# Replacing residues in a nanobody against a Rhodococcus DUF3052 protein

The target is a DUF3052 domain-containing protein from Rhodococcus.

Target sequence: MTDRQRPAPATGNRLGVHSDMLIAEFGYREDVDHELRGDIRELGGTTVTGDDLDGLADAALLWWRQPDGDLTDELLDAQTLLGPDGYVWLLTPKTGHDGFVDPSVIAEAAETAGMTLTATLDRPDWLGVRLSPPRHRA

Starting nanobody, numbered sequentially along the chain: QVQLVESGGGLVQAGGSLRLSCAASGSISSILLMGWYRQAPGKQRDFLAVIYSSGSTDYADSVKGRFTISRDNAKNTAYLQMNSLKVEDTAVYYCAALIAGPSFGFYWGQGTQVTVSS

Backbone model:
């Protein structure tokens, strides 16, 4: 019922989720991409509310909407929770949806936070970008 | 470096059509999205249309049904077909692209003037 009844896990797998992966999640609300969250669970990942995290996470998942505050600050905060080789998946609403984020805001915030775009994810209602910190961050 | 070069702007009568082009050049490994924006004097820049690498498109309500975005991946070019133009469409039109890889960044064209006369 899991693999057979769902789209190929290539979309979820683009997040780089593997068994026992710990993911710090920020900005969860009812409008998130529930299929994507389901893919994370099916691949063996565990999401934990970022404010509840004790220790470091393998990745952060940040659902961010205009006007959720300062995106640069949110990216910097998420970075503090990452273990070695960790990254942030930033998810922002596409046009035609509440909280649309001008793609230029994403680019500016990532640059200011010192992060490099290393992958993308194109979901029906969400644009995903993977942002990696500088290599010398521990 | 990545550069975006727009063309196709000009003067057109209300009810007419124009086709804008935006060619991206330089060190491009992938174009995640291309989009069109416009800014009228004294106004904020407005989002108009986006086309994602998947081929999916989205439009601002104000232009849905009249404007069509498309892209030619072989030429790294986006197009905006503008039909049924109105005087209120008068603005500077900007192309934008989000680029991944060594040239990561959000890039803007210089803008092209579209003037719709009644």
């Amino acid at each position: 019922m899991t693999d057979r009844q769902r789209p190929a896990p290539a979309t979820g797998n683009r997040l780089g989720v593997h068994s026992d992966m710990l993911i710090a999640e920020f900005g969860y609300r009812e409008d998130v991409d529930h299929e994507l969250r389901g893919d994370i669970r099916e691949l063996g990942g565990t999401t934990v509310t970022g404010d509840d995290l004790d220790g470091l996470a393998d990745a952060a998942l940040l659902w961010w909407r205009q006007p959720d505050g300062d995106l640069t600050d949110e990216l910097l905060d998420a970075q503090t929770l990452l273990g070695p080789d960790g990254y942030v998946w930033l998810l922002t609403p596409k046009t035609g949806h509440d909280g649309f984020v001008d793609p230029s805001v994403i680019a500016e915030a990532a640059e200011t936070a010192g992060m490099t775009l290393t992958a993308t994810l194109d979901r029906p209602d969400w644009l995903g970008v993977r942002l990696s910190p500088p290599r010398h961050r521990a | 470096q990545v550069q975006l070069v727009e063309s196709g702007g000009g003067l057109v009568q209300a009810g007419g059509s124009l086709r804008l082009s935006c060619a991206a050049s330089g060190s491009i490994s992938s174009i995640l999205l291309m989009g069109w924006y416009r800014q009228a004097p004294g106004k904020q820049r407005d989002f108009l249309a986006v086309i994602y690498s998947s081929g999916s498109t989205d439009y601002a309500d104000s232009v849905k049904g009249r404007f069509t975005i498309s892209r030619d991946n072989a030429k790294n070019t986006a197009y905006l077909q503008m039909n049924s133009l109105k005087v209120e469409d008068t603005a500077v039109y900007y192309c934008a692209a989000l680029i991944a890889g060594p040239s990561f960044g959000f890039y803007w064209g210089q803008g092209t003037q579209v003037t719709v006369s009644s």

Every structure and effect described here is computed, not measured.

## Round 1: D58L

The nanobody's Asp58, in CDR2, rests against target Thr95 and hydrogen-bonds to it. Should the binder carry D58L, its predicted affinity falls sharply, so the starting design remains the reference, the best so far. The variant has no reliable binding position, possibly because leucine offers this polar loop no hydrogen-bonding group.

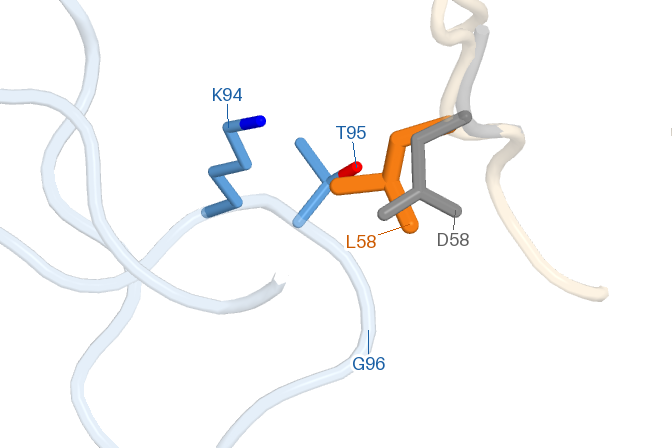
D58L overlaid on the earlier pose, with the old side chain gray, the new one orange, and target Lys94, Thr95 and Gly96 blue. Only one of the repeated predictions is pictured each time, with dashes for its possible hydrogen bonds; some don't hold up in repeat predictions, and the text doesn't count them.

## Round 2: S103G

Ser103 in CDR3 has no lasting contact with the target. Computed for S103G: essentially unaltered binding, and the reference stays. Glycine makes no lasting contact either, which probably explains the indifference.

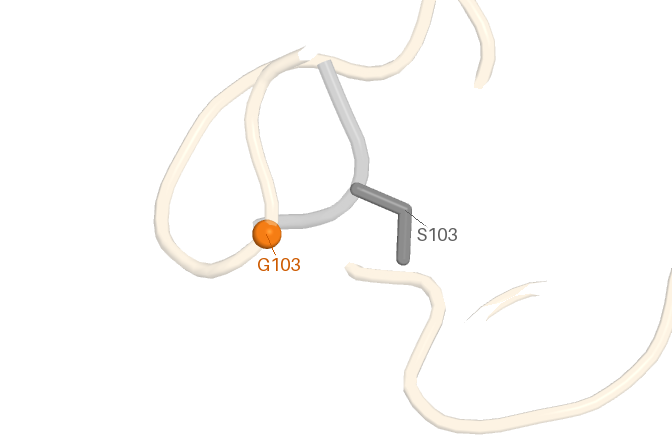
S103G, with no target residue near enough to draw.

## Round 3: Y52R/L98H

Tyr52 in CDR2 lies against target Lys94, Asp122 and Leu127, while Leu98 in CDR3 grazes target Ala107. The variant's predicted affinity is far below that of the reference, and it cannot be placed with confidence. Either polar replacement may suit these partly hydrophobic surroundings poorly.

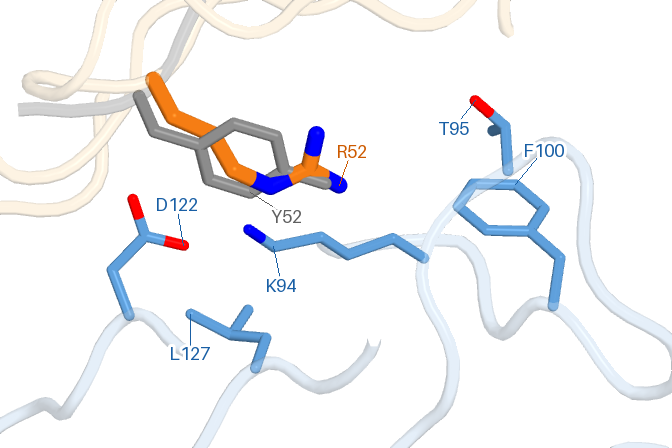
Y52R near target Lys94, Asp122 and Leu127.

## Round 4: V50A/Y52W/F106N

In CDR2, Val50 lacks a steady partner and Tyr52 meets target Lys94, Asp122 and Leu127. Phe106 in CDR3 covers target Pro103, Ser104 and Ala107. Should these replacements be made, recognition is expected to deteriorate badly. No convincing complex emerges, perhaps because the helix loses its aromatic cover, though the CDR2 changes could also be responsible.

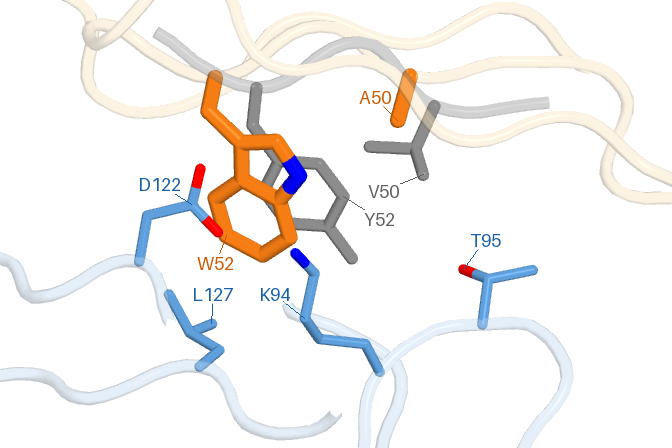
Y52W and V50A near target Lys94, Thr95, Asp122 and Leu127.

## Round 5: D58Y/F104W

Binder Asp58 hydrogen-bonds to target Thr95, and Phe104 in CDR3 touches target Ala110 and Leu117. With D58Y/F104W, predicted affinity increases greatly, and this variant becomes the reference.

Trp104 spreads across target Ala107, Ala110, Glu111, Thr116 and Leu117, while Tyr58 lies on target Thr95 and Gly96. Binder Tyr52 gains hydrogen bonds to target Thr95, although framework Tyr37 loses its bond to target Asp102. The larger indole plausibly fills the space between helix and strand better, but neither replacement is tested alone.

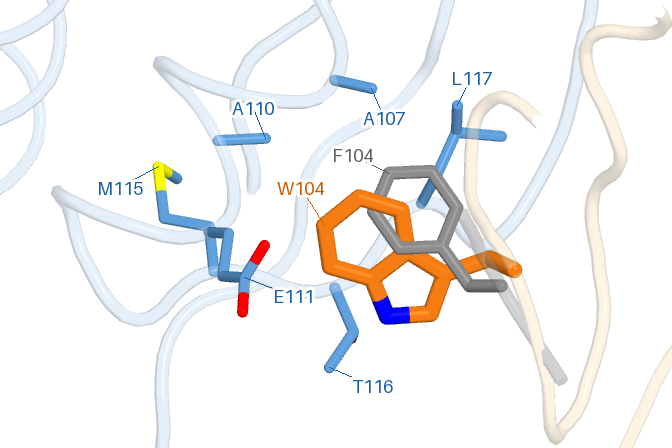
F104W among target Ala107, Ala110, Glu111 and Leu117.

## Round 6: Y58D/P102A/W104F

Binder Tyr58 sits on target Thr95 and Gly96, Trp104 bridges the target's helix and strand, and CDR3 Pro102 has no steady contact. Should the binder carry all three replacements, its modelled affinity falls, so the reference stands.

The nanobody shifts, with Asp58 against target Lys94 and Thr95, and Phe104 reaching only target Leu117 and Thr118. Binder Ala102 stays uninvolved. Losing tryptophan's reach to the helix is a plausible cause.

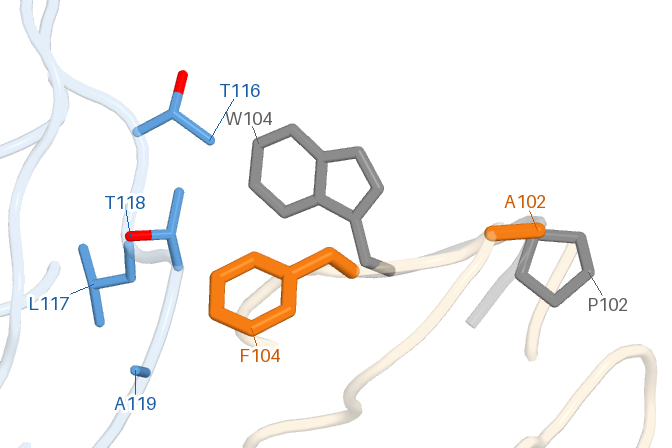
W104F and P102A with target Thr116 through Ala119, the old binder overlaid on the new pose.

## Round 7: L33D/L98V

Leu33 in CDR1 contacts target Pro103, and binder Leu98 now rests on target Leu117. Computed for L33D/L98V: much weaker binding. The model finds no dependable arrangement. Burying a charge against proline is probably costly, and valine may be too short to reach the strand.

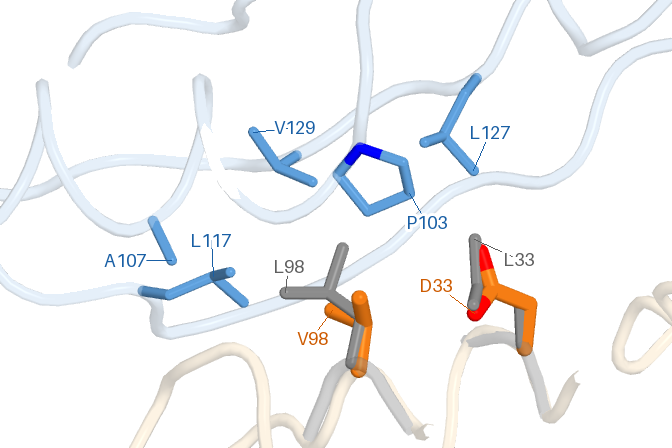
L98V and L33D overlaid on the earlier pose, near target Pro103, Leu117 and Val129.

## Round 8: Y52T/F106W

Binder Tyr52 adds hydrogen bonds with target Thr95 to its original packing, and Phe106 covers target Pro103 and Ser104. The Y52T/F106W variant's affinity is predicted to be much lower than the reference's. Its placement is uncertain, so one can only suggest that threonine leaves a gap or tryptophan crowds the helix.

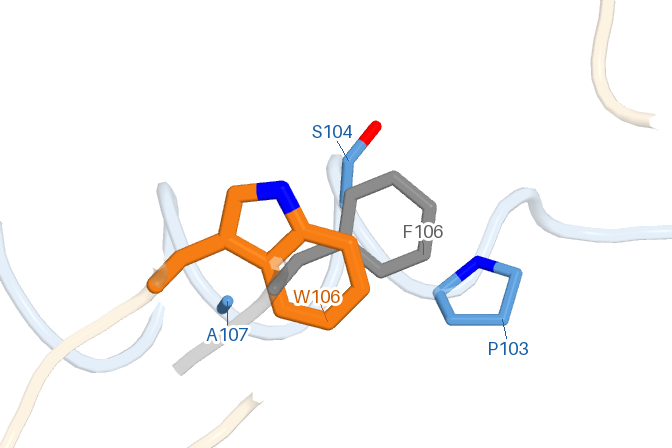
F106W beside target Pro103, Ser104 and Ala107.

## Round 9: V50L

Val50 in CDR2 only brushes target Thr95. Should V50L be made, modelled recognition deteriorates severely, and no trustworthy pose remains. So light a contact does not explain the loss, though there may be no room for a longer side chain.

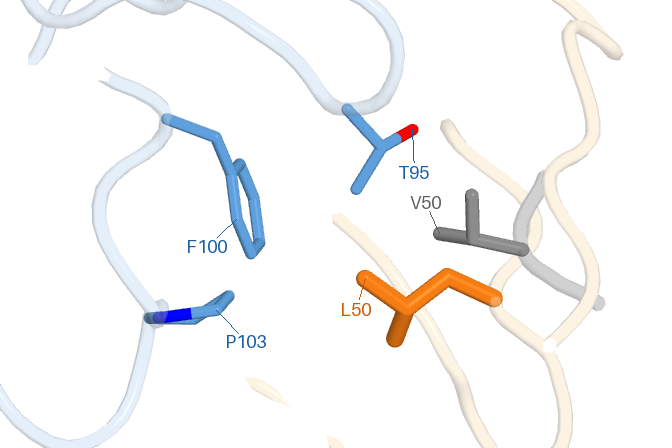
V50L near target Thr95, Phe100 and Pro103.

## Round 10: S53A

Ser53 in CDR2 sits just within reach of target Asp122. In the event of S53A, affinity is expected to decrease, and serine stays. Alanine keeps the same marginal contact, so the interface gives no clear reason. The hydroxyl might help shape the loop.

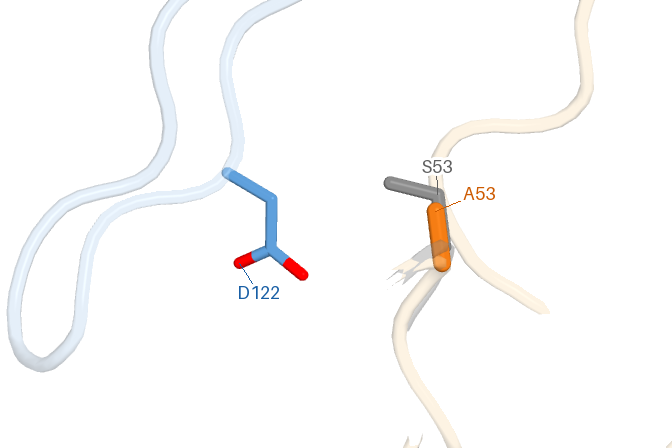
S53A beside target Asp122.

## Round 11: L32R/Y52K/I99F

Leu32 in CDR1 lies on target Thr120 and Leu127, Tyr52 in CDR2 engages target Lys94, Thr95, Asp122 and Leu127, and Ile99 in CDR3 has no steady partner. Should the binder carry this trio, its predicted affinity drops steeply. No credible complex forms, possibly because the new positive charges fit poorly near target Leu127 and Lys94.

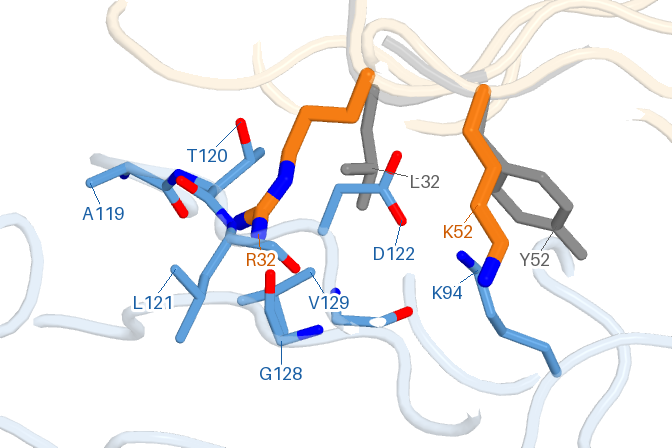
Y52K and L32R overlaid on the earlier pose, near target Lys94, Thr120 and Asp122.

## Round 12: F106Y

Binder Phe106 rests on Pro103 and Ser104 at the start of the target helix. Computed for F106Y: tighter binding, making this the new reference.

Tyrosine keeps both contacts, and binder Ala100 now meets target Leu117. The hydroxyl makes no evident hydrogen bond to the target, so it may help by suiting a polar edge or subtly settling CDR3.

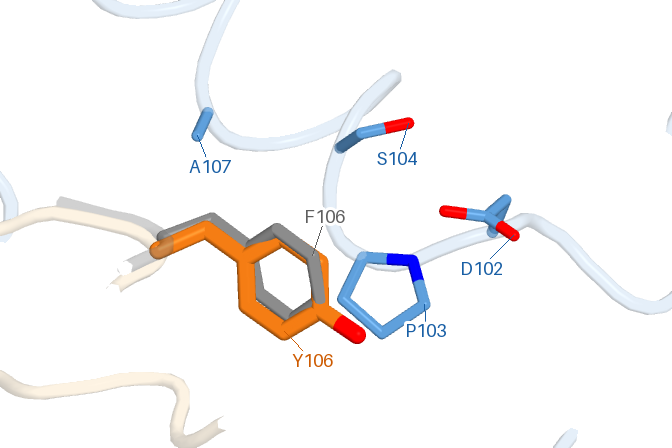
F106Y beside target Asp102, Pro103, Ser104 and Ala107.

## Round 13: L32Y/W104L

Binder Leu32 touches target Thr120 and Leu127, while Trp104 fills the target patch around Ala110 and Leu117. Compared with the reference, L32Y/W104L has far lower predicted affinity and no well-defined pose. Leucine probably cannot cover the indole's footprint, and tyrosine may be too bulky at position 32.

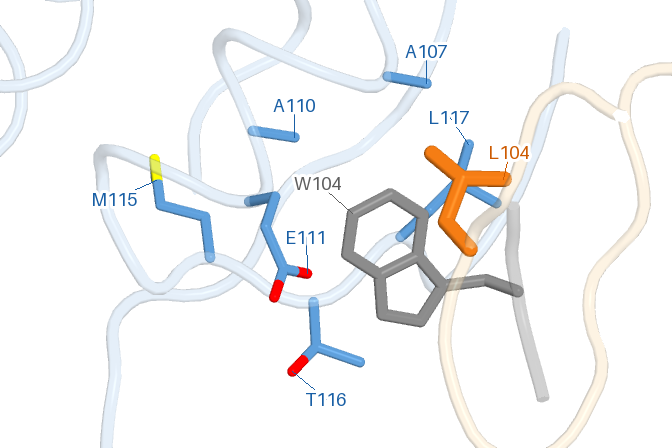
W104L among target Ala107, Ala110, Glu111 and Leu117.

## Round 14: Y52L/Y58D/G105S

Binder Tyr52 bonds to target Thr95 and meets Lys94, Asp122 and Leu127. Binder Tyr58 covers target Thr95 and Gly96, and CDR3 Gly105 has no steady contact. Should these replacements be made, recognition is predicted to deteriorate greatly, leaving the reference unchanged.

The nanobody shifts: Asp58 hydrogen-bonds to target Thr95, but Leu52 keeps only target Asp122, with which binder Ser54 loses packing and a backbone hydrogen bond. Binder Ser105 finds no steady partner. Thinner CDR2 packing may be the cause, or CDR3 may need glycine's flexibility.

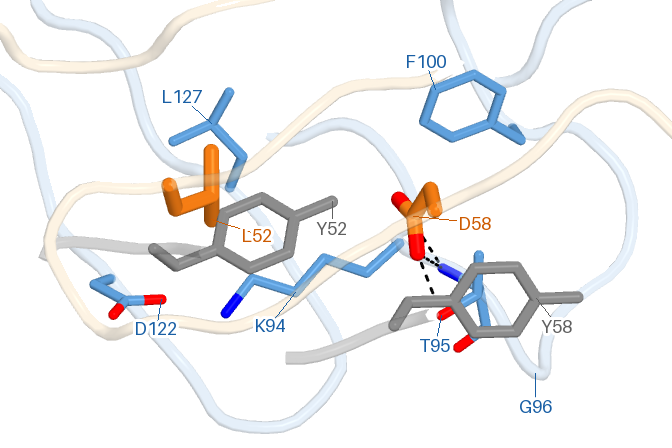
Y52L and Y58D near target Lys94, Thr95, Asp122 and Leu127.

## Round 15: Y52L/Y58D/L98M

The binder's Tyr52 and Tyr58 start from the same contacts around target Thr95, and its Leu98 rests on target Leu117. In the event of Y52L/Y58D/L98M, affinity is expected to increase, and all three pass into the reference.

In a shifted pose, Met98 reaches target Leu117 and Val129, Leu52 meets target Asp122 and Leu127, and Asp58 bonds to the backbone and side chain of target Thr95. Binder Leu32 trades target Leu127 for Leu117, Thr118 and Ala119.

Methionine's flexible length may favor this seating. However, this variant also differs from the previous round's by keeping Gly105, so L98M cannot take sole credit.

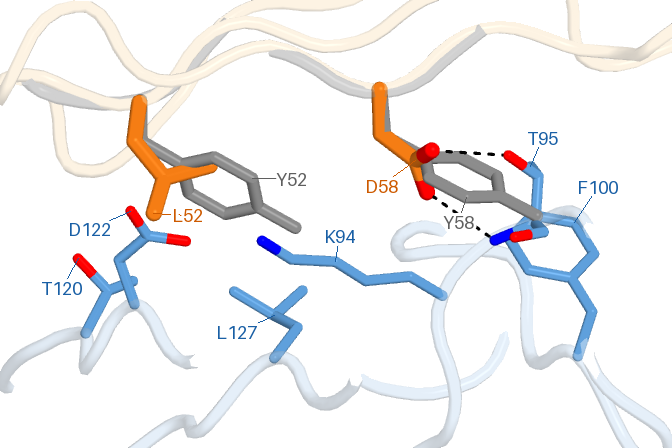
Y52L and Y58D near target Lys94, Thr95, Asp122 and Leu127, the old binder overlaid on the new pose.

## Round 16: L33V/S56G

Binder Leu33 contacts target Pro103, and Ser56 in CDR2 hydrogen-bonds to target Asp122. Should the binder carry L33V/S56G, its computed affinity falls, and neither is kept. Valine merely grazes target Thr120, glycine loses the hydrogen bond, and binder Trp104 slips off target Leu117. Either shortened side chain could account for the loss.

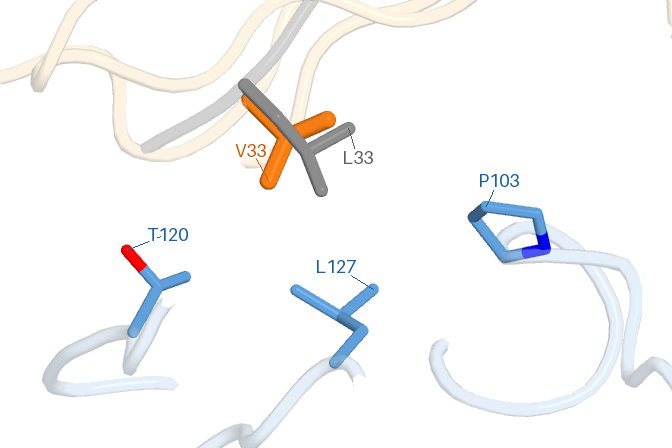
L33V near target Pro103, Thr120 and Leu127.

## Round 17: A100S

Ala100 in CDR3 now lies against target Thr118. Computed for A100S: about the same binding, so alanine stays. Serine preserves the contact, and its hydroxyl apparently adds little.

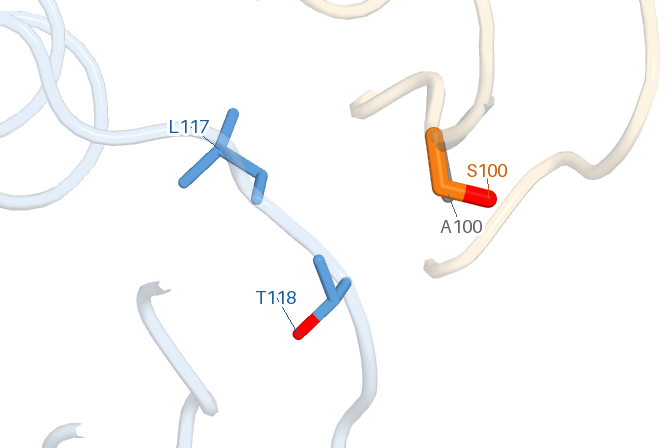
A100S beside target Leu117 and Thr118.

## What this target wants from a binder

The best design comes from round 15 and is predicted to bind far better than the start. It carries Y52L/L98M/F104W/F106Y, with position 58 back at aspartate.

Final sequence: QVQLVESGGGLVQAGGSLRLSCAASGSISSILLMGWYRQAPGKQRDFLAVILSSGSTDYADSVKGRFTISRDNAKNTAYLQMNSLKVEDTAVYYCAAMIAGPSWGYYWGQGTQVTVSS

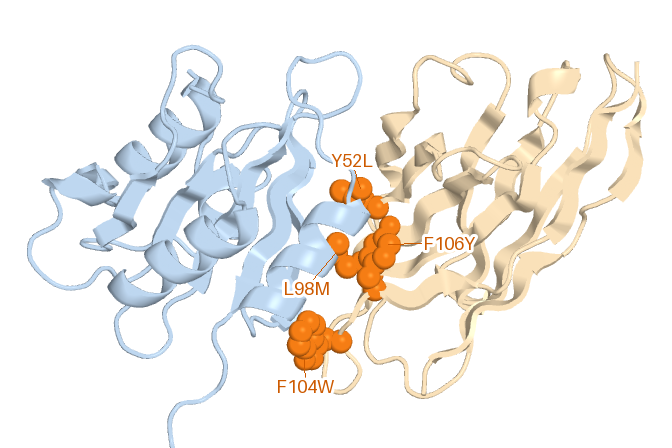
The final complex, with the target pale blue, the binder pale orange and side chains that differ from the start as orange spheres.

The predictions favor CDR3 aromatics along the target helix: tryptophan at 104 against target Glu111 and Met115 through Leu117, and tyrosine at 106 over target Pro103, Ser104 and Ala107. Only the tyrosine's benefit is shown in isolation.

They also favor aliphatic side chains at binder positions 32, 52 and 98 against the target strands, and leucine at 33 on target Pro103. Leu52 depends on context, appearing in an improvement only alongside Met98 and Gly105. Framework Phe47 adds packing, while binder Asp58, Ser56 and Tyr37 hydrogen-bond to target Thr95, Asp122 and Asp102, respectively.

On the binder, the predictions argue against leucine at 50 or 58 and alanine at 53. Less certainly, since these come in combinations, they disfavor charges at 32, 33 or 52, smaller side chains at 104, and giving up Ser56 or Gly105.